The binder covers a mixed patch on a transglutaminase superfamily protein from an unclassified Isoptericola. Strands at the center expose hydrophobic side chains and stretches of backbone, and the surrounding loops and helices are rich in arginine. The binder is a 92-residue minibinder that meets this surface mainly with its first and third helices.

Target sequence: MSPRRQVGGLLRAARSGLVYLVAETGLRTVGLRRTAAVLGLRLGGAPGTTPRAAFDTARLTAGELRRLRIDRRVLRLRWVNGTCLRTALVLGHSLRSRDPQIVLGVRRDDGGHIRAHAWLRIDGTDLDPEGAAWLYREFEQAQTTGGSA

Starting binder: NDDEDDDVLDFPLDPFEKDSKEPLADDEESRKLSNEIFKLMRKLRETKDPKERKKLFKKIKKLLKELKKYVHSKEGKNDVDMMMQMIDYLDQ

Computed backbone of the complex, before any changes:
């Protein structure tokens, strides 16, 4: 294992960790709206829009794919709070040039309890590492900009 | 593609894939709270009057805080916090 590859891997992982810390700190201090904005993301989701088409990952460059893999590995560390919302924020930041949206949804589980999930939307298609977005009903995030105002 | 994996440090990884979510809680009170929250969230989507929406936001937040008291798992607490984040955003 070359020292140069170790340093490169460390730097890439450190960047993912730094983005995670920004997301974690932001969610705890200033909330989702400002945290998403700082990371270059929009909040999305529209009533009546079905997020059923999966984003075609073949559209991603090799560099983007590598970035996302590193992000996911860091988010899976046991001392990292890699919830779906934090995952969406970190991966969305890595893909920020593609104008991703954070989408939140709710569903009822088999026990009758409400559950929540977060994923990304790019160009009207959904990027969800868990593949579970289709189970959720989108929670309206963008209010009509005062259509009567 | 394979060569790019060589650049990632070998961090200790826990078994991941928390695909099967445990029930949020296992009591009737938490189920009743969840039912009421879901009903109010559906009503919120159908409500356009800002005054009525404000009432719904307040009630949903109150119920989410109450639900969190019955939730024991970290995953369930994160779900509640995520819903709180969403409601706070919409309540602007």
């Amino acid at each position: 294992m070359s020292p140069r590859r170790q340093v490169g891997g460390l730097l890439r992982a450190a960047r993912s960790g730094l983005v995670y810390l920004v997301a974690e700190t932001g969610l705890r201090t200033v909330g989702l709206r400002r945290t998403a904005a700082v990371l270059g993301l929009r909040l999305g989701g529209a009533p009546g829009t079905t997020p059923r088409a999966a984003f075609d990952t073949a559209r991603l460059t090799a560099g983007e794919l590598r970035r996302l893999r590193i992000d996911r590995r860091v988010l899976r560390l046991r001392w990292v709070n890699g919830t779906c919302l934090r995952t969406a924020l970190v991966l969305g930041h890595s893909l920020r040039s593609r104008d991703p949206q954070i989408v939140l949804g709710v569903r009822r589980d088999d026990g009758g309890h409400i559950r929540a999930h977060a994923w990304l939307r790019i160009d009207g298609t959904d990027l969800d590492p868990e593949g579970a977005a289709w189970l959720y009903r989108e929670f309206e995030q963008a209010q009509t900009t005062g259509g009567s105002a | 593609n394979d060569d790019e994996d060589d650049d990632v440090l070998d961090f200790p990884l826990d078994p991941f894939e928390k695909d099967s979510k445990e029930p949020l809680a296992d009591d009737e009170e938490s189920r009743k709270l969840s039912n009421e929250i879901f009903k109010l969230m559906r009503k919120l989507r159908e409500t356009k009057d800002p005054k009525e929406r404000k009432k719904l936001f307040k009630k949903i937040k109150k119920l989410l805080k109450e639900l969190k008291k019955y939730v024991h798992s970290k995953e369930g607490k994160n779900d509640v916090d995520m819903m709180m984040q969403m409601i706070d955003y919409l309540d602007q």

All structures and outcomes here are computed, so any shift in binding is a prediction, not a measurement. Each step changes the incumbent, the best design so far, and is compared with it.

## Step 1: Position 24

What does Leu24→Phe do in a binder loop?

Result: The variant is predicted to bind more tightly and becomes the incumbent. Leu24 lay against target His113 and Arg115, whereas Phe24 touches only His113. An aromatic ring may suit the flat histidine better, though the contacts alone do not explain the gain.

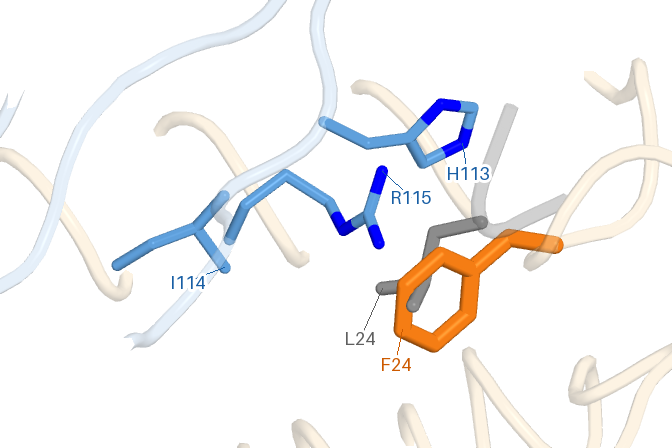
Leu24→Phe near target His113, Ile114 and Arg115, with the old side chain gray, the new one orange and target residues blue. In every panel, a dashed line is a polar contact in that particular model; a bond that most other predictions lack is treated as absent in the text.

## Step 2: Positions 8, 75 and 86

How do Val8→Ile, Glu75→Leu and Met86→Glu fare together?

Result: Predicted affinity decreases sharply, and the incumbent stays. The binder shifts, and Leu75 trades a salt bridge with target Arg115 for simple packing. Glu86 puts a charge where methionine met the hydrophobic target residues Leu104 and Phe139, a plausible cost. Position 8 has no lasting contact either way.

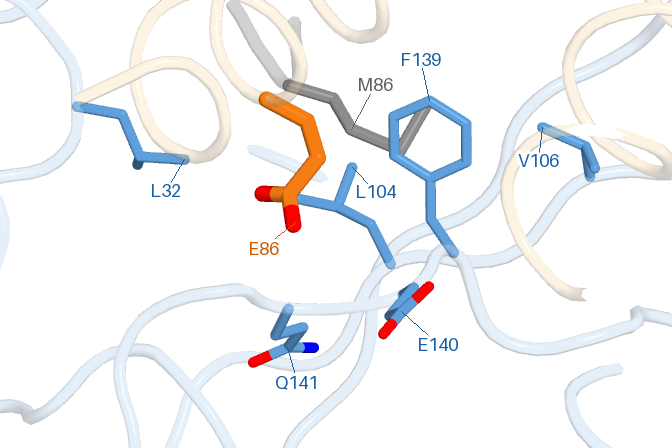
Met86→Glu with target Leu104, Val106 and Phe139.

## Step 3: Positions 42, 75 and 86

What about Arg42→Met, Glu75→Val and Met86→Ile?

Result: The trio is predicted to be helpful and is carried forward. Met42 rests against target Arg137, probably relieving repulsion between two arginines. Ile86 keeps a hydrophobic side chain on target Leu104 and Phe139. Val75 only grazes target Arg115, so that salt bridge appears dispensable. The binder also resettles, bringing its Ile37 onto target Ile114 and its Phe38 onto target Val106. No single change can claim the gain.

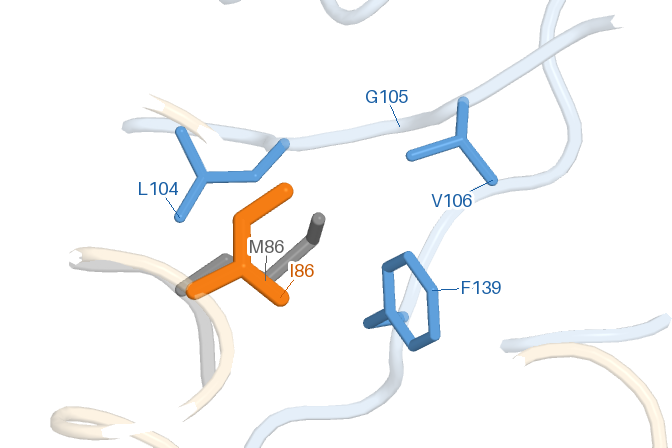
Met86→Ile with target Leu104, Val106 and Phe139.

## Step 4: Positions 6, 14, 82 and 90

What follows from Asp6→Glu, Asp14→Asn, Met82→Tyr and Leu90→Tyr?

Result: This design is far inferior by the score and is dropped. Asn14 loses a backbone hydrogen bond to target Arg76, but Glu6 gains a salt bridge with target Arg69. Both tyrosines reach more surface and hydrogen-bond to target backbone, Tyr82 at His117 and Ala118, Tyr90 at Glu140. These contacts do not account for so large a loss.

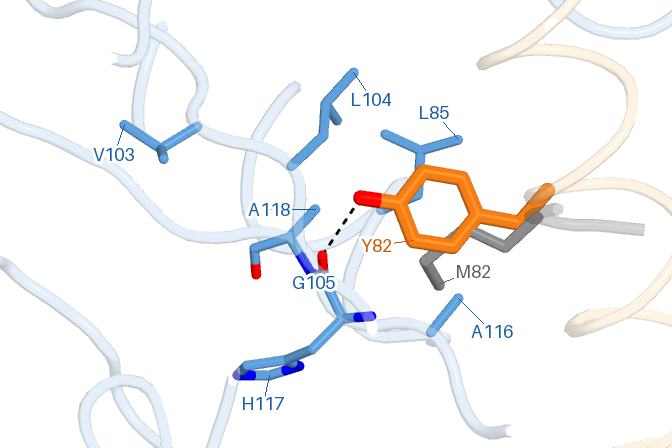
Met82→Tyr with target Leu85, Leu104, Ala116, His117 and Ala118.

## Step 5: Positions 2, 13, 31 and 86

How does the binder respond to Asp2→Lys, Leu13→Ile, Arg31→Met and Ile86→Val?

Result: It is predicted to bind more weakly, so the incumbent stands. Positions 2 and 13 had little or no contact to lose, and Met31 settles against target Gly111 through His113. Val86 still meets target Leu104 and Phe139 but may fill the space less well. Hydrogen bonds from binder Ala25 to target His113 and binder Ser34 to target Ile114 also disappear.

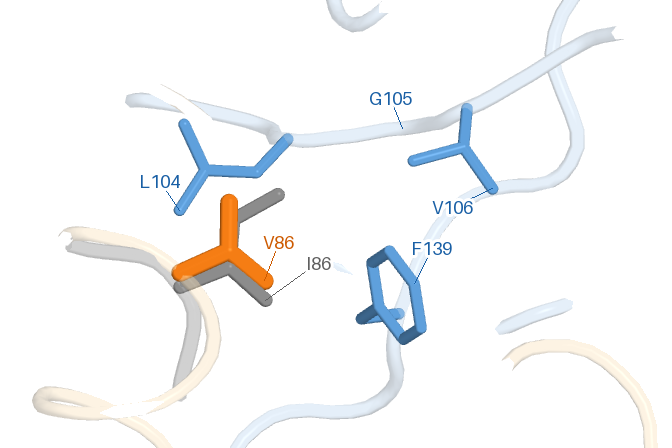
Ile86→Val with target Leu104, Val106 and Phe139.

## Step 6: Positions 7, 37, 38 and 90

What happens with Asp7→Glu, Ile37→Tyr, Phe38→Ile and Leu90→Ile?

Result: The set is predicted to be very harmful and is discarded. Phe38 spanned target Val106, Arg107, Arg108 and Ile114, but the smaller Ile38 reaches only Ile114. Tyr37 loses its hold on that same target residue, and the binder shifts. Position 7 stays free and Ile90 still meets target Phe139, so poorer packing by the first helix is the likelier cause.

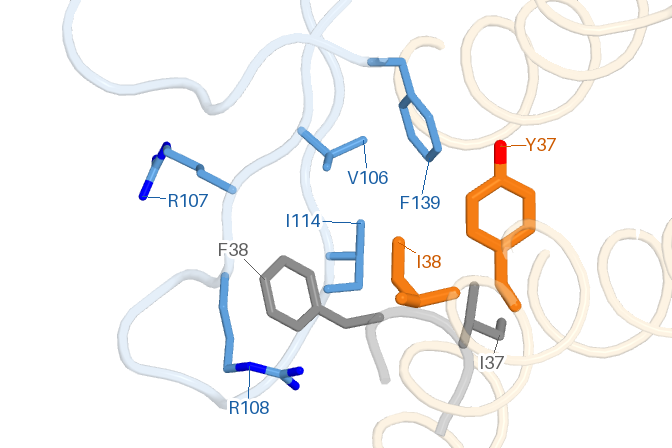
Phe38→Ile and Ile37→Tyr with target Val106, Arg107, Arg108 and Ile114.

## Step 7: Positions 18, 25 and 82

Do Lys18→Arg, Ala25→Pro and Met82→Leu make a difference?

Result: Predicted affinity is about the same, and the incumbent remains. Position 18 stays clear of the target. Pro25, which has no backbone NH, loses alanine's hydrogen bond to target His113. Leu82 gives up target Cys84 but keeps Leu85, Ala116 and His117. These losses are either minor or offset.

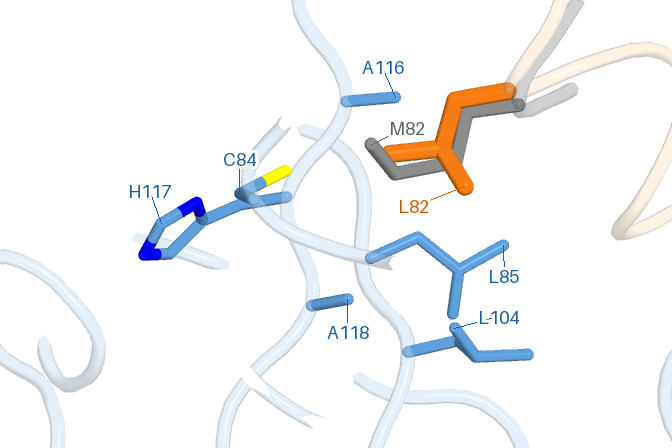
Met82→Leu with target Cys84, Leu85, Ala116 and His117.

## Step 8: Positions 21, 41, 79 and 82

What if Met82→Leu comes with Lys21→Met, Met41→Phe and Asp79→Asn?

Result: Predicted affinity increases, and all four enter the incumbent. Met21 makes a new backbone hydrogen bond to target Arg115, and Phe41 adds target Ile114 to its contacts with Val106 and Phe139. Asn79 gives up a salt bridge with target Arg115 but hydrogen-bonds to the target backbone at Ile114 as well as Ala116. An amide can both donate and accept such bonds, which may suit an exposed strand. Leu82 packs as in step 7, and the credit cannot be divided.

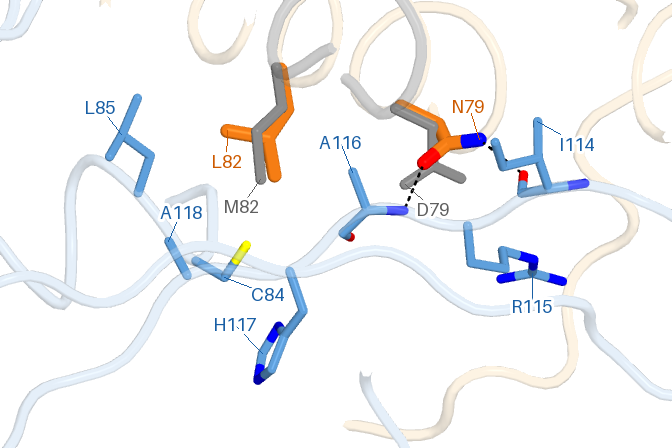
Met82→Leu and Asp79→Asn with target Leu85, Ile114, Arg115, Ala116 and His117.

## Step 9: Position 38

What does one added hydroxyl, Phe38→Tyr, do?

Result: The binder is predicted to bind far more weakly, and Phe38 stays. Its ring lies against target Val106, Arg107, Arg108 and Ile114. The tyrosine variant cannot be placed reliably on the target, so its contacts are unknown. The hydroxyl may lack room or a hydrogen-bonding partner.

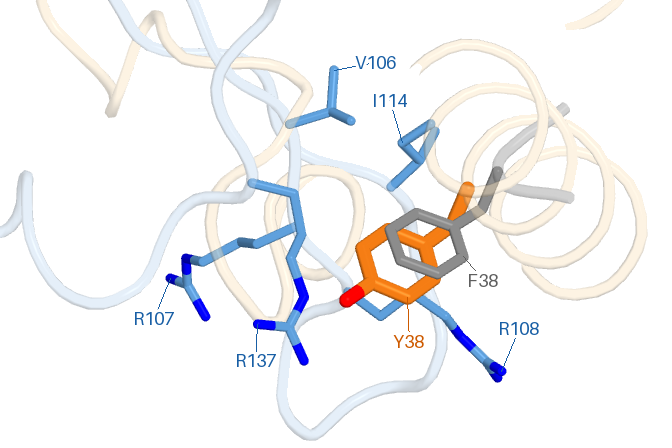
Phe38→Tyr, laid onto the incumbent's pose, with target Val106, Arg107, Arg108 and Ile114.

## Step 10: Position 35

How does Asn35→Ala, in the first helix, play out?

Result: Predicted affinity decreases steeply, so Asn35 is retained. It hydrogen-bonds to target Arg108, which alanine's methyl group cannot do. No dependable model of the complex emerges, suggesting that this bond helps seat the helix.

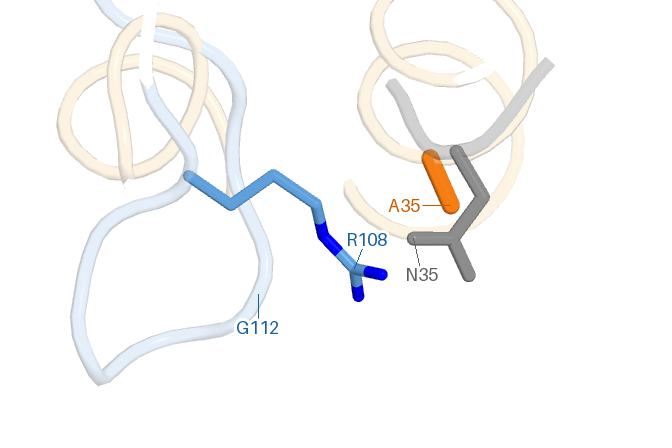
Asn35→Ala, laid onto the incumbent's pose, with target Arg108 and Gly112.

## Step 11: Positions 22, 85 and 86

Where do Glu22→Gln, Gln85→Phe and Ile86→Leu lead?

Result: They are predicted to be harmless but bring no clear gain, and are not adopted. Gln22 loses only a glancing contact with target His113. Phe85 exchanges a hydrogen bond to the backbone of target Leu27 for packing on target Leu27 and Leu32, perhaps an even trade. Leu86 meets target Leu104 and Phe139 as isoleucine did.

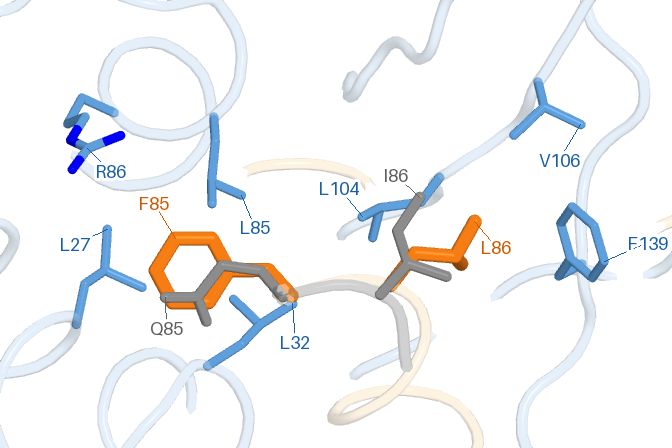
Gln85→Phe and Ile86→Leu with target Leu27, Leu32, Leu85, Leu104 and Phe139.

## Step 12: Positions 5, 27 and 38

What if Phe38→Tyr is joined by two loop changes, Asp5→Pro and Asp27→Thr?

Result: The combination is greatly inferior by the score and is set aside. Asp5 only brushed target Arg5, and Asp27 had no stable contact. Again the binder's placement is uncertain, and step 9 shows that Tyr38 alone can produce this outcome.

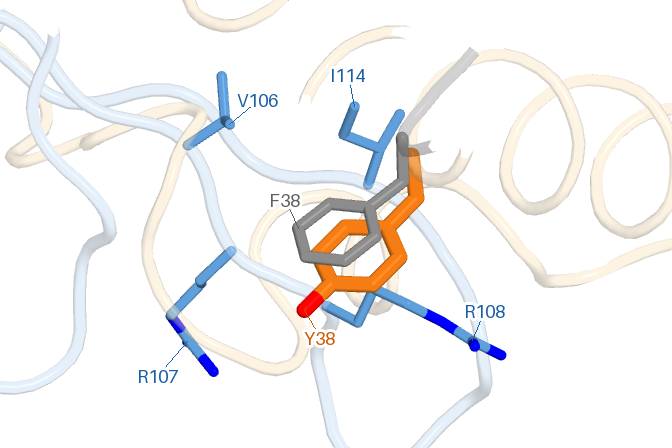
Phe38→Tyr, laid onto the incumbent's pose, with target Val106, Arg107, Arg108 and Ile114.

## Step 13: Positions 13, 31 and 82

What comes of Leu13→Tyr, Arg31→Gln and Leu82→Tyr?

Result: The variant is predicted to bind much more weakly, and the incumbent holds. Tyr13 gains contact with target Arg76, and Gln31 hydrogen-bonds to the backbone of target Gly111. Tyr82 bonds to target Thr83 but leaves His117, and the binder shifts. Tyrosine here may be too bulky, which would also fit step 4, though it is never tested alone.

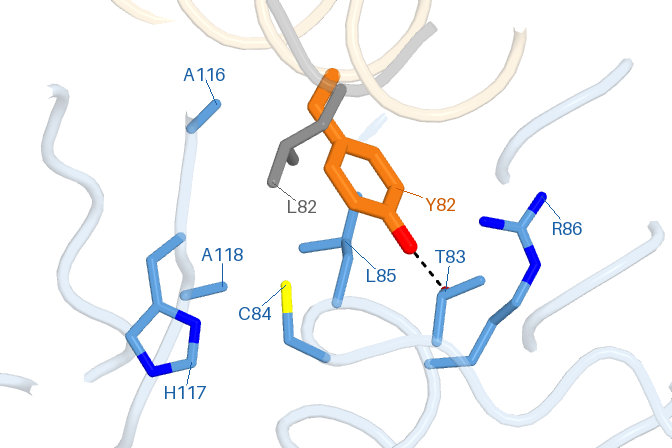
Leu82→Tyr with target Thr83, Cys84, Leu85, Ala116 and His117.

## Step 14: Position 4

Does Glu4→Thr, in the binder's N-terminal tail, matter?

Result: Predicted affinity is essentially unchanged, and Glu4 stays. Its backbone hydrogen bond to target Arg5 is lost, while binder Asp6 replaces Asp7 in a salt bridge with target Arg73. The acidic tail seems able to swap one loose contact for another.

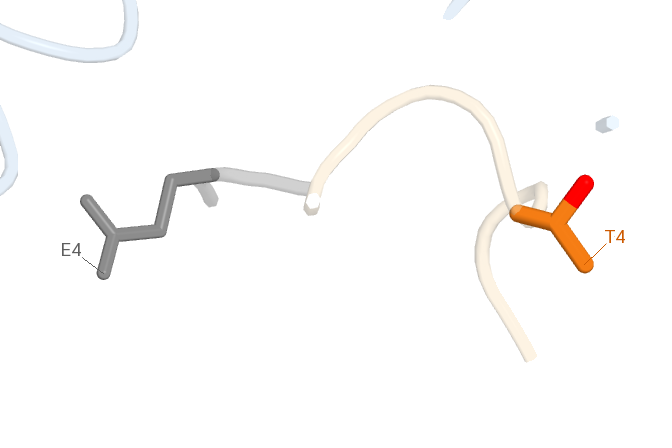
Glu4→Thr, with the old binder laid onto the new pose and no target residue close enough to draw.

## Step 15: Positions 7, 45 and 79

What is the effect of Asp7→Gln, Arg45→Asn and Asn79→Trp?

Result: Together they are predicted to be severely harmful and are rejected. Gln7 loses the salt bridge with target Arg73. Asn45 removes a like charge near target Arg137 but also stops packing against it. Trp79 still touches target Arg115 but loses the hydrogen bonds to the target backbone at Ile114 and Ala116, and the binder shifts. That loss is a plausible cause, though not an isolated one.

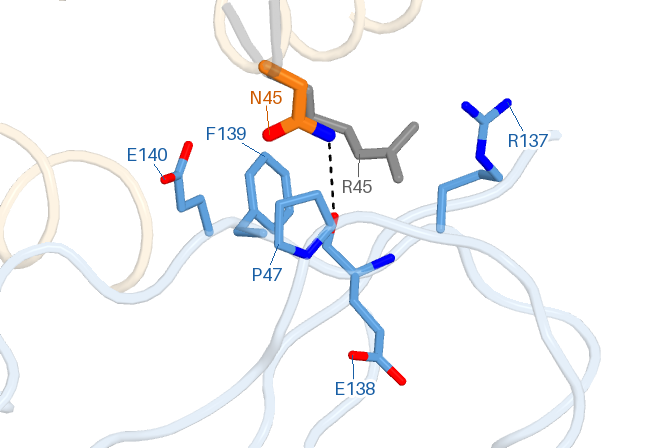
Arg45→Asn with target Arg137, Glu138 and Phe139.

## What this target wants

The best design comes from step 8 and is predicted to bind far more tightly than the start, with a confidently modelled interface. It carries Lys21→Met, Leu24→Phe, Met41→Phe, Arg42→Met, Glu75→Val, Asp79→Asn, Met82→Leu and Met86→Ile.

Final binder: NDDEDDDVLDFPLDPFEKDSMEPFADDEESRKLSNEIFKLFMKLRETKDPKERKKLFKKIKKLLKELKKYVHSKVGKNNVDLMMQIIDYLDQ

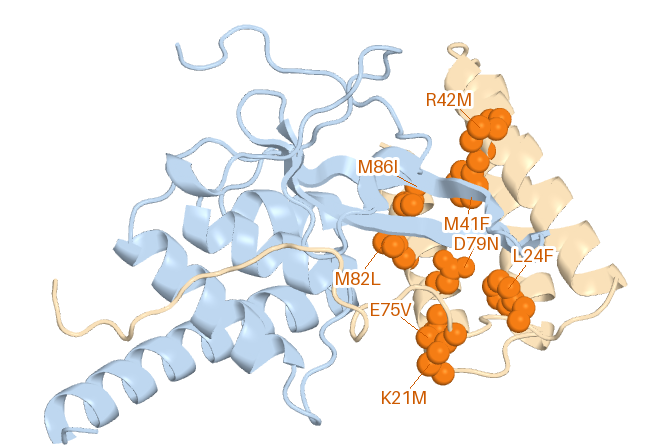
The whole final complex, with the target pale blue, the binder pale orange and side chains that differ from the start as orange spheres.

The predictions favor hydrophobic cover for target Leu104, Val106, Ile114 and Phe139, supplied by binder Ile37, Phe38, Phe41, Ile86 and Leu90. Leucine also appears acceptable at 86. Single changes give the firmest evidence, favoring binder Phe38 over tyrosine, Asn35 for its hydrogen bond to target Arg108, and Phe24 against target His113.

Grouped changes more tentatively favor an amide at binder position 79 facing the target strand, a medium hydrophobic side chain at 82, and an uncharged one at 42 beside target Arg137. Despite the target's many arginines, both binder salt bridges to Arg115 disappear along the way as predicted affinity rises.

The predictions argue most clearly against binder Tyr38 and Ala35, and less certainly against Tyr37, Ile38, Trp79, Tyr82, Glu86 and Val86. Extra bulk and extra contacts are no guarantee of tighter predicted binding on this surface.